# A nanobody against a lipoyl-binding domain

The starting design was a 121-residue nanobody directed at the lipoyl-binding domain of the lipoamide acyltransferase component of the Bacillus subtilis branched-chain alpha-keto acid dehydrogenase complex. All structures and binding outcomes here were computed, not measured.

Target sequence: IEQMTMPQLGESVTEGTISKWLVAPGDKVNKYDPIAEVMTDKVNAEVPSSFTGTITELVGEEGQTLQVGEMICKIE

Starting nanobody: QVQLVESGGGSVQAGGSLRLSCAASGVTLSNLDVGWFRQAPGKQREFVAAIDSSDSSTYYADSVKGRFTITRDNAKNTMYLQMDSLKPEDTAVYYCNAWLLEGGSFTELYWGQGTQVTVSS

Modelled complex:
């Protein structure tokens, strides 16, 4: 099981908000497939998967703000 | 300050070719996963192609395999997307991207401003 974390989306950005999940637990994804849309006060960006595998867990609800470096999902 | 600047977009007839360039400053592309996403009008951005920083493996969306080729020139700190056999459905804004992979996660994301590609029949 591997973990993916909230990325830094801009200079001096310390947090991001999950605006939309693009995947659900049980979904198979390839590396670089978008898994979430994340919003900051500066930008919106789609976060790609860093692994090819199956999503096992999503951490955080749509609208929830997480710190850079916090786990956002698990994949196997 | 990190900047990714796309160029090479334009209008072409179906069956034609374009080469997109993405010049980077403030970051060294050879240390990053790099790639292209695109967004057609009214649609979500979709993955197009990428190069893995660790082994230089290339990845392509099924819709572009065999027609598009991603390359990188580390001496110029620039990546390219060669687009051949273009189709009207390739019409989109193309964004270059770079991603820092640390400990199995993308910990930093960079995006360009986008360049328009229009393919007419």
């Amino acid at each position: 099981i591997e973990q993916m974390t909230m990325p830094q989306l801009g200079e001096s950005v310390t947090e991001g908000t999950i605006s939309k999940w693009l995947v659900a637990p049980g979904d198979k994804v390839n590396k670089y497939d978008p898994i979430a849309e994340v919003m900051t006060d500066k930008v919106n960006a789609e976060v790609p998967s860093s692994f090819t595998g199956t999503i096992t867990e999503l951490v955080g609800e749509e609208g929830q703000t997480l710190q850079v470096g916090e786990m956002i999902c698990k994949i196997e | 300050q990190v900047q990714l600047v796309e160029s090479g977009g334009g209008s072409v007839q179906a069956g034609g070719s374009l080469r997109l360039s993405c010049a980077a400053s403030g970051v060294t592309l050879s240390n990053l996963d790099v790639g292209w996403f695109r967004q057609a009008p009214g649609k979500q951005r979709e993955f197009v192609a990428a190069i893995d920083s660790s082994d230089s493996s290339t990845y392509y969306a099924d819709s572009v395999k065999g027609r598009f080729t991603i390359t990188r020139d580390n001496a110029k700190n620039t990546m390219y997307l060669q687009m051949d056999s273009l189709k009207p459905e390739d019409t989109a804004v193309y964004y270059c991207n770079a991603w820092l992979l640390e400990g199995g996660s993308f910990t930093e994301l960079y995006w360009g401003q986008g360049t328009q590609v229009t393919v007419s029949s």

Numbering is sequential along each chain, and residues belong to the nanobody unless marked as the target's.

CDR3 lay along target Pro7 to Leu9 and reached target Pro48 to Ser50. Side chains from all three loops gathered around target Tyr32, while Asp33 and Asp52 formed salt bridges with target Lys31. Framework residues Phe37, Arg45, Phe47 and Trp111 extended the interface.

## Step 1: Asp52Leu, Thr107Ser, Leu109Val

Asp52 paired with target Lys31. Thr107 and Leu109 made backbone hydrogen bonds with target Gln8, and Leu109 rested against target Pro7, Leu9, Val47 and Pro48.

The result was a large predicted loss, with no reliable pose. Removing a salt bridge may have contributed, but the changes could not be separated.

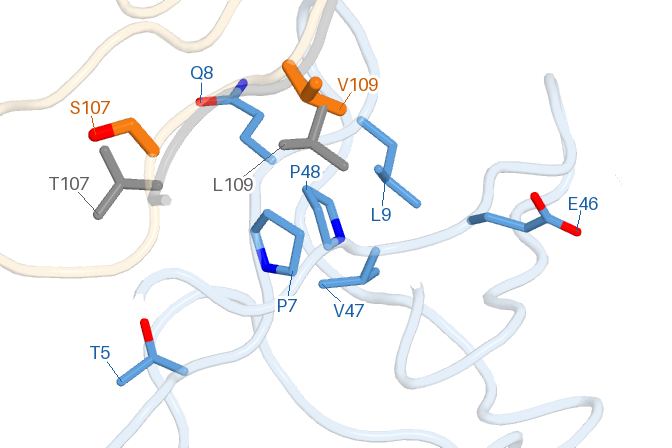
Leu109Val and Thr107Ser are overlaid on the earlier pose (old side chains gray, new orange), with target Thr5, Pro7, Gln8, Leu9 and Pro48 in blue. Each close-up shows one of several predicted models, with close polar atoms joined by dashes; the discussion ignores those that don't recur across predictions.

## Step 2: Trp99Phe, Glu108Pro, Leu109Asp

In CDR3, Trp99 touched target Tyr32 and Pro48, Glu108 grazed target Pro7 and Gln8, and Leu109 covered the nonpolar patch around target Leu9.

This variant was predicted to bind far worse and could not be placed with confidence. Burying aspartate is costly, and proline could have distorted the neighboring backbone bonds.

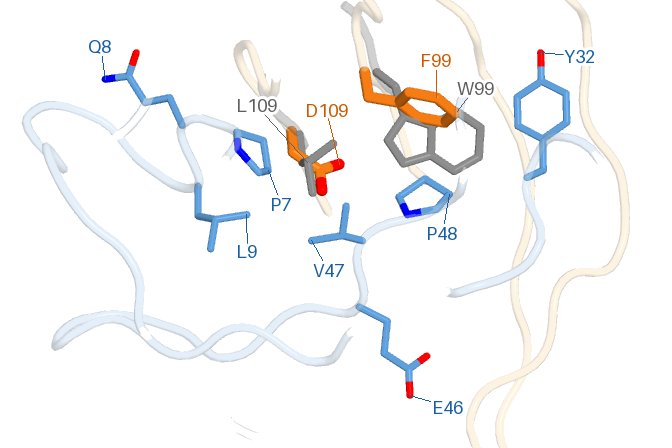
Leu109Asp and Trp99Phe are overlaid on the earlier pose near target Pro7, Leu9, Tyr32 and Pro48.

## Step 3: Tyr59Leu, Ser105Gly, Leu109Gln

Tyr59 in CDR2 leaned on target Tyr32, Ser105 hydrogen-bonded to the backbone of target Gln3 and Thr5, and Leu109 occupied its nonpolar patch.

Predicted binding was sharply reduced, leaving the pose uncertain. A polar amide on that patch, a looser loop and a missing aromatic ring were all plausible causes.

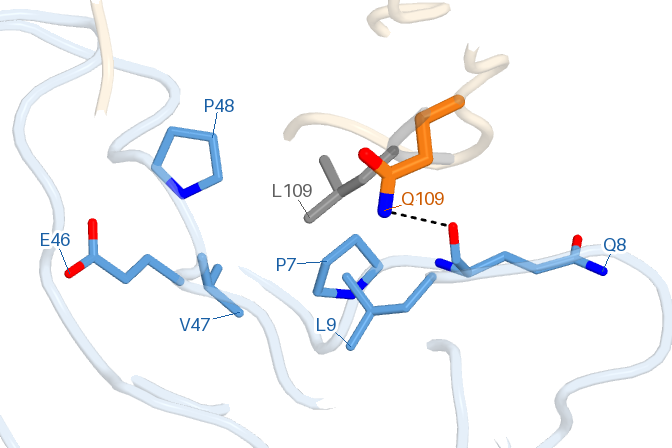
Leu109Gln is shown with target Pro7, Gln8, Leu9, Val47 and Pro48.

## Step 4: Ser56Gly

Ser56 in CDR2 had no consistent contact with the target.

Predicted binding was essentially unchanged, and the change was not kept. Glycine found no partner either, which probably explained the indifference.

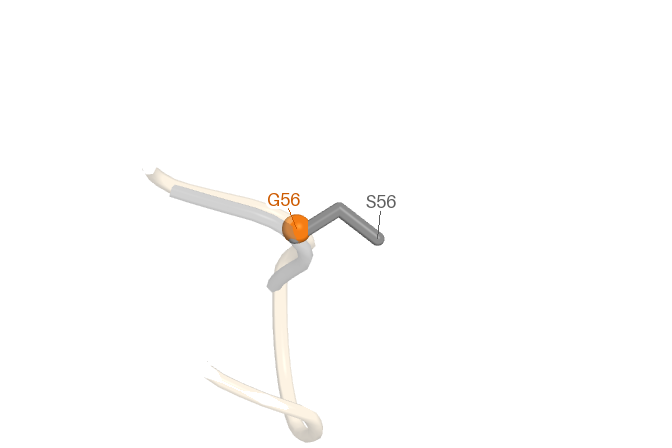
Ser56Gly is shown with no target residue near enough to draw.

## Step 5: Gly104Tyr, Thr107Trp, Glu108Leu

The backbones of Gly104 and Thr107 bonded to target Ser50 and Gln8, respectively, while Glu108 made only glancing contact.

A predicted loss followed. Tyr104 met target Gln3, but Trp107 and Leu108 only brushed target Gln8. The framework gained some contacts, while Asp33 lost its salt bridge. The added bulk may have displaced CDR3 from its backbone partners.

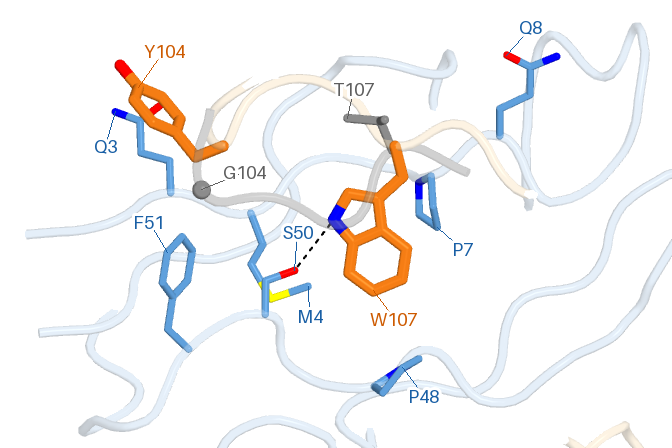
Gly104Tyr and Thr107Trp appear with target Gln3, Pro7, Gln8 and Ser50.

## Step 6: Tyr59His

Tyr59 belonged to the cluster around target Tyr32.

The variant was predicted to bind about as well, so the starting design remained the running best. Histidine kept the contact, suggesting that a smaller ring could serve.

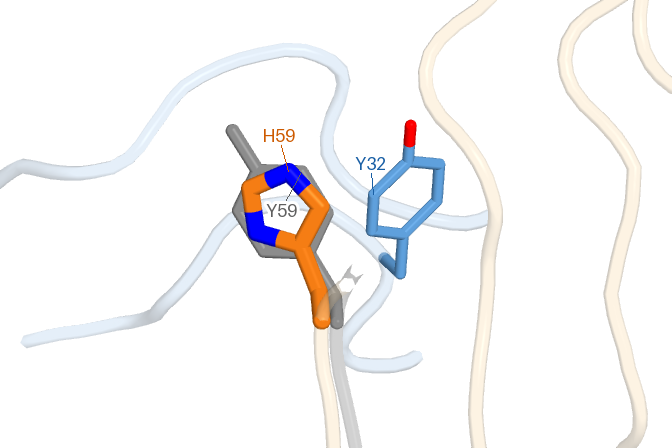
Tyr59His is shown beside target Tyr32.

## Step 7: Ala50Val, Ile51Trp, Glu108Gly

In CDR2, Ala50 sat against target Tyr32, which Ile51 only skimmed. Glu108 lay lightly on target Pro7 and Gln8.

This design was predicted to bind more weakly. Val50 kept its contact and Trp51 had no steady one, while Ser105 lost its hydrogen bonds and Leu109 left target Pro7. Glycine may have loosened CDR3, or the bulkier CDR2 may have altered the fit.

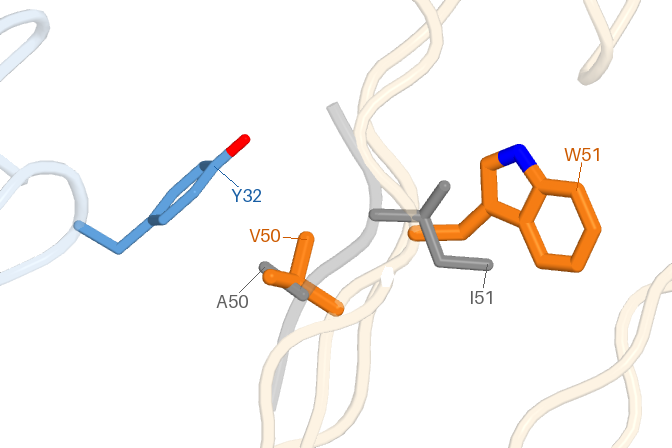
Ala50Val and Ile51Trp are shown near target Tyr32.

## Step 8: Ser54Tyr, Ser105Thr, Phe106Met

Ser54 in CDR2 had no regular partner. Ser105 bonded to target Gln3 and Thr5, and Phe106 nestled among target Tyr32, Pro48, Ser49 and Ser50.

Predicted binding improved, making this the running best. Thr105 lay against target Thr5 and Met106 against target Pro7, while Tyr54 stayed free. Phe37 gained target Tyr32 and Pro48, and Trp99 reached target Lys31. This packing may have outweighed the lost hydrogen bonds, though no single change could be credited.

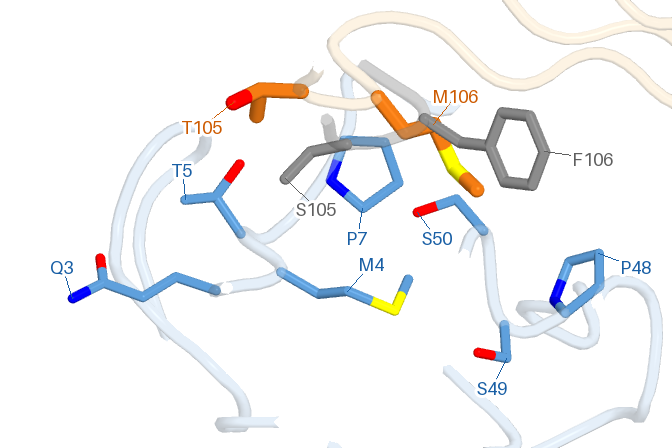
Phe106Met and Ser105Thr appear with target Gln3, Thr5, Pro7, Pro48 and Ser50.

## Step 9: Met106Phe, Glu108Asn, Leu109Val

Met106 touched target Pro7, Glu108 remained peripheral, and Leu109 combined nonpolar packing with its backbone bond to target Gln8.

The combination brought a predicted gain and became the running best. In a shifted pose, Phe106 returned to target Tyr32, Pro48 and Ser50, and Asn108 met target Gln8. Val109 retained the backbone bond and the contact with target Leu9, while framework Gln44 hydrogen-bonded to target Glu37. The benefit probably lay in this overall reseating. Leu109Val had also been part of step 1, so a losing combination need not condemn each member.

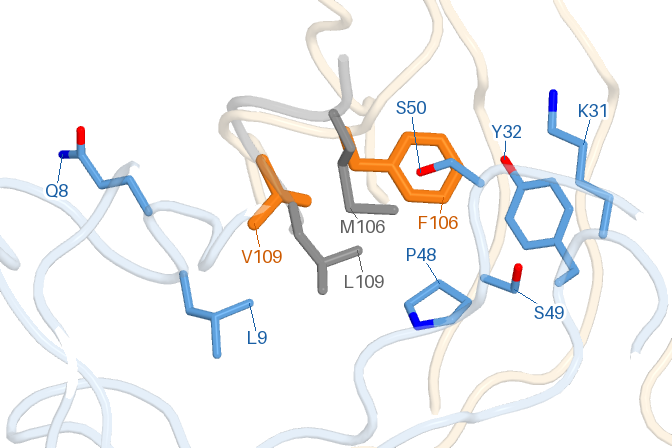
Met106Phe and Leu109Val appear with target Gln8, Leu9, Tyr32, Pro48 and Ser50.

## Step 10: Asp33His, Tyr59Leu, Gly104Asn

Asp33 in CDR1 and Tyr59 both engaged target Lys31 and Tyr32. Gly104 skirted target Ser50 and Phe51.

The variant was far inferior by the score, and no dependable pose emerged. The changes may have disrupted the cluster around target Tyr32 or strained a turn suited to glycine.

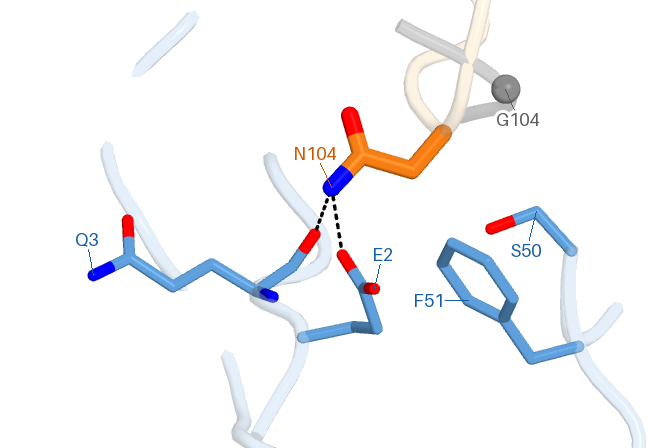
Gly104Asn is shown with target Glu2, Gln3, Ser50 and Phe51.

## Step 11: Tyr59Trp, Trp99Phe, Thr105Phe

Tyr59 contacted target Lys31 and Tyr32, and Trp99 spanned target Pro7 and Pro48. Thr105 hydrogen-bonded to target Ser50 and touched target Phe51.

Predicted binding was greatly reduced. Trp59 kept only target Tyr32, Phe99 exchanged target Pro7 for Tyr32, and Phe105 retained target Phe51 without the hydrogen bond. Gln44 also lost its bond to target Glu37. The new rings apparently could not replace these interactions.

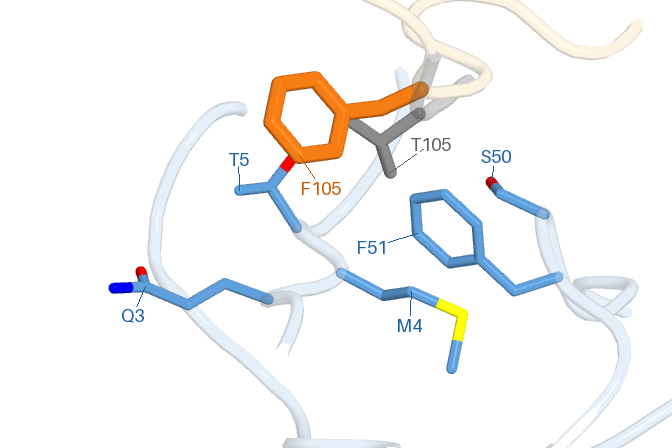
Thr105Phe is shown with target Gln3, Thr5, Ser50 and Phe51.

## Step 12: Ala50Gln, Phe106Leu, Thr107Phe

Ala50 and Phe106 both adjoined target Tyr32, with Phe106 also reaching target Pro48 and Ser50. Thr107 paired with the backbone of target Gln8.

The predicted loss was large, and the placement unreliable. Crowding at position 50 or 107, or a poorer fit at 106, could have been responsible.

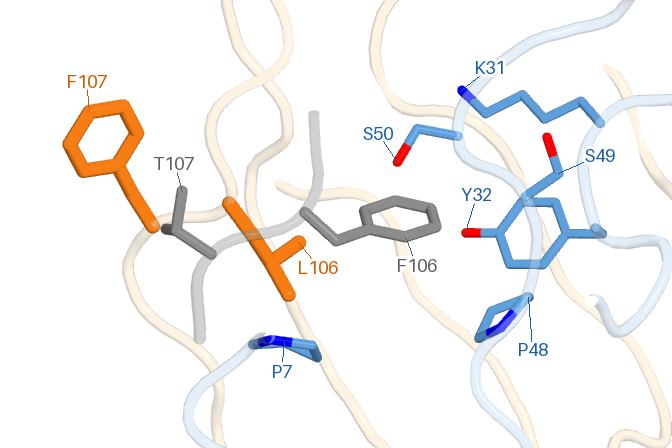
Phe106Leu and Thr107Phe are overlaid on the earlier pose near target Pro7, Tyr32, Pro48 and Ser50.

## Step 13: Asp33Pro

Asp33 formed a salt bridge with target Lys31, and both packed against and hydrogen-bonded to target Tyr32.

The variant was predicted to bind more tightly and became the running best. Pro33 merely grazed target Tyr32, while Asn108 now hydrogen-bonded to target Gln8. The local contacts did not explain the gain. Proline may have steadied CDR1 or avoided the cost of stripping water from a carboxylate.

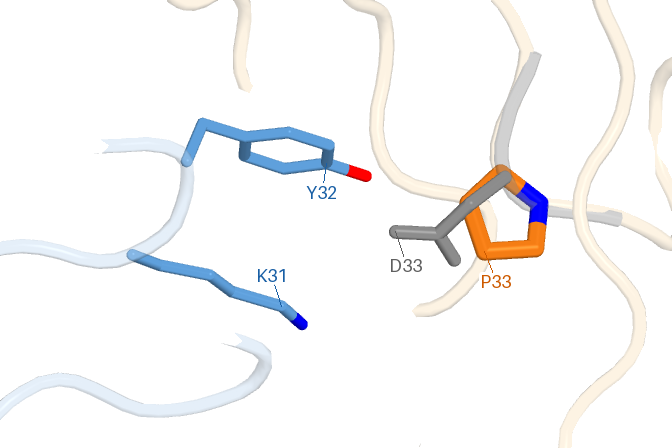
Asp33Pro is shown beside target Lys31 and Tyr32.

## Step 14: Pro33Phe

Pro33 made only light contact with target Tyr32.

Phenylalanine was predicted to bind worse. Its ring likewise only skimmed that tyrosine, and CDR3 contacts rearranged, with Phe106 losing its backbone bond to target Ser50. Proline's compact, constrained shape seemed more useful than added nonpolar surface.

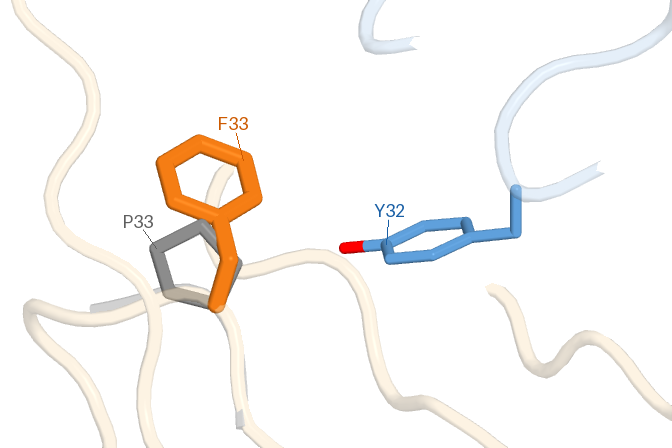
Pro33Phe is shown beside target Tyr32.

## Step 15: Pro33Trp, Gly104Ser, Phe106Asn

Pro33 and Gly104 scarcely met the target, whereas Phe106 covered target Tyr32 and Pro48 to Ser50.

Predicted binding fell steeply, with no trustworthy pose. A small polar residue at 106 probably sacrificed packing, although losing Pro33 could also have mattered.

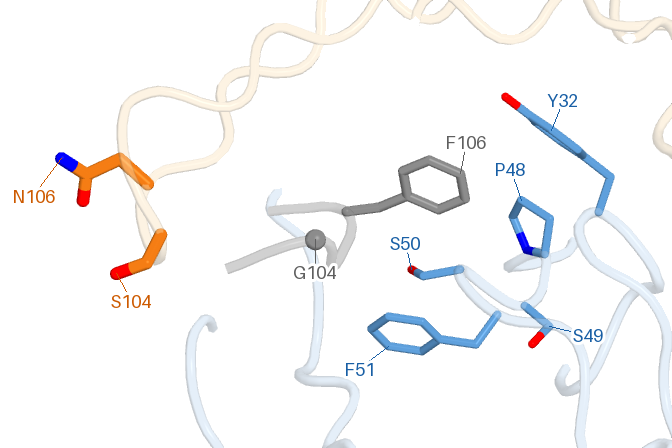
Phe106Asn and Gly104Ser appear with target Tyr32, Pro48, Ser49, Ser50 and Phe51.

## Step 16: Leu29Phe, Tyr54Ser, Trp99Ala

Leu29 in CDR1 and Tyr54 lacked lasting target contacts, while Trp99 rested on target Pro7 and Pro48.

This design was predicted to bind much more weakly. None of the new residues engaged the target steadily, and framework contacts with target Glu37 and Glu46 were lost. Removing the tryptophan ring was the likeliest cause, though it was not tested alone.

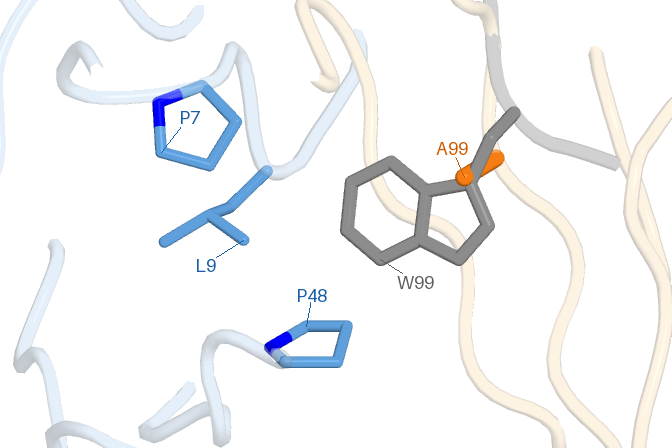
Trp99Ala is shown with target Pro7, Leu9 and Pro48.

## Step 17: Val109Lys

Val109 touched target Leu9 and made a backbone bond with target Gln8.

This single change produced a large predicted loss. Lysine preserved the backbone bond but lost the packing, and Asn108 lost its hydrogen bond to target Gln8. Together with the aspartate and glutamine variants, this suggested a need for a nonpolar side chain here.

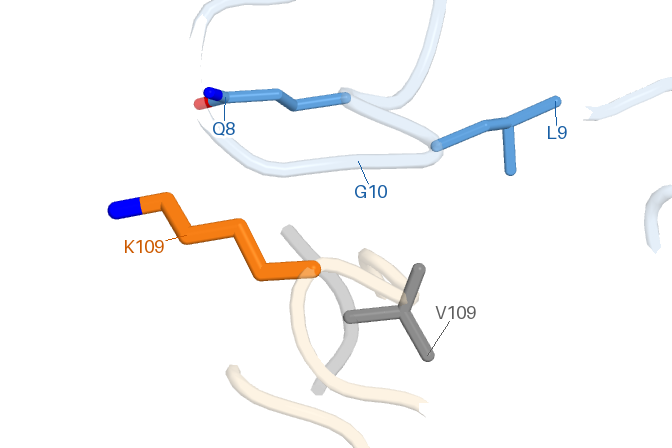
Val109Lys is shown with target Gln8, Leu9 and Gly10.

## The final design and what the target wants

The overall best came from step 13 and was predicted to bind far better than the start, with a confidently modelled interface. It carried Asp33Pro, Ser54Tyr, Ser105Thr, Glu108Asn and Leu109Val.

Final nanobody: QVQLVESGGGSVQAGGSLRLSCAASGVTLSNLPVGWFRQAPGKQREFVAAIDSYDSSTYYADSVKGRFTITRDNAKNTMYLQMDSLKPEDTAVYYCNAWLLEGGTFTNVYWGQGTQVTVSS

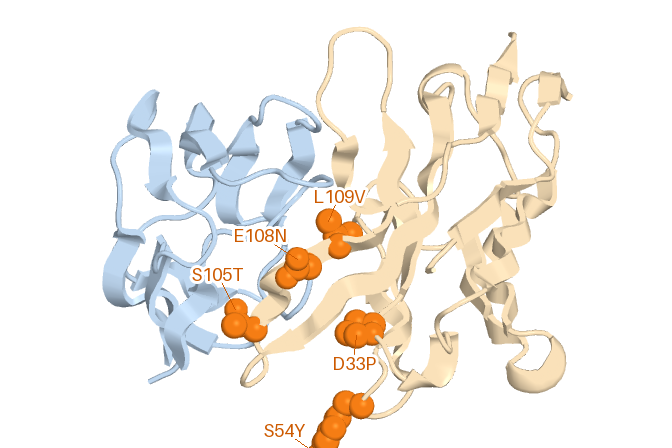
The final complex shows the target in pale blue and the nanobody in pale orange, with side chains that differ from the start as orange spheres.

The predictions favored a CDR3 whose backbone paired with target Gln8 at positions 107 and 109, with an aliphatic side chain at 109 against target Leu9. The best design placed large aromatics at 99 and 106, covering target Pro7, Pro48 and Tyr32, and small polar side chains at 105 and 108, bonding to target Ser50 and Gln8. Those four preferences rested on combined changes.

Around target Tyr32, the favored arrangement had Phe47, a small Ala50 and tyrosine or histidine at 59, with Asp52 pairing with target Lys31. Proline at 33 was preferred to both aspartate and phenylalanine. Framework Gln44, Arg45, Phe47 and Trp111 held target Glu37 and the stretch from target Val43 to Glu46, but were never varied.

The predictions argued most directly against charge at 109 and a bulky ring at 33. More tentatively, they disfavored shrinking Trp99, making 106 polar, or crowding positions 104, 105 and 107 with aromatic rings.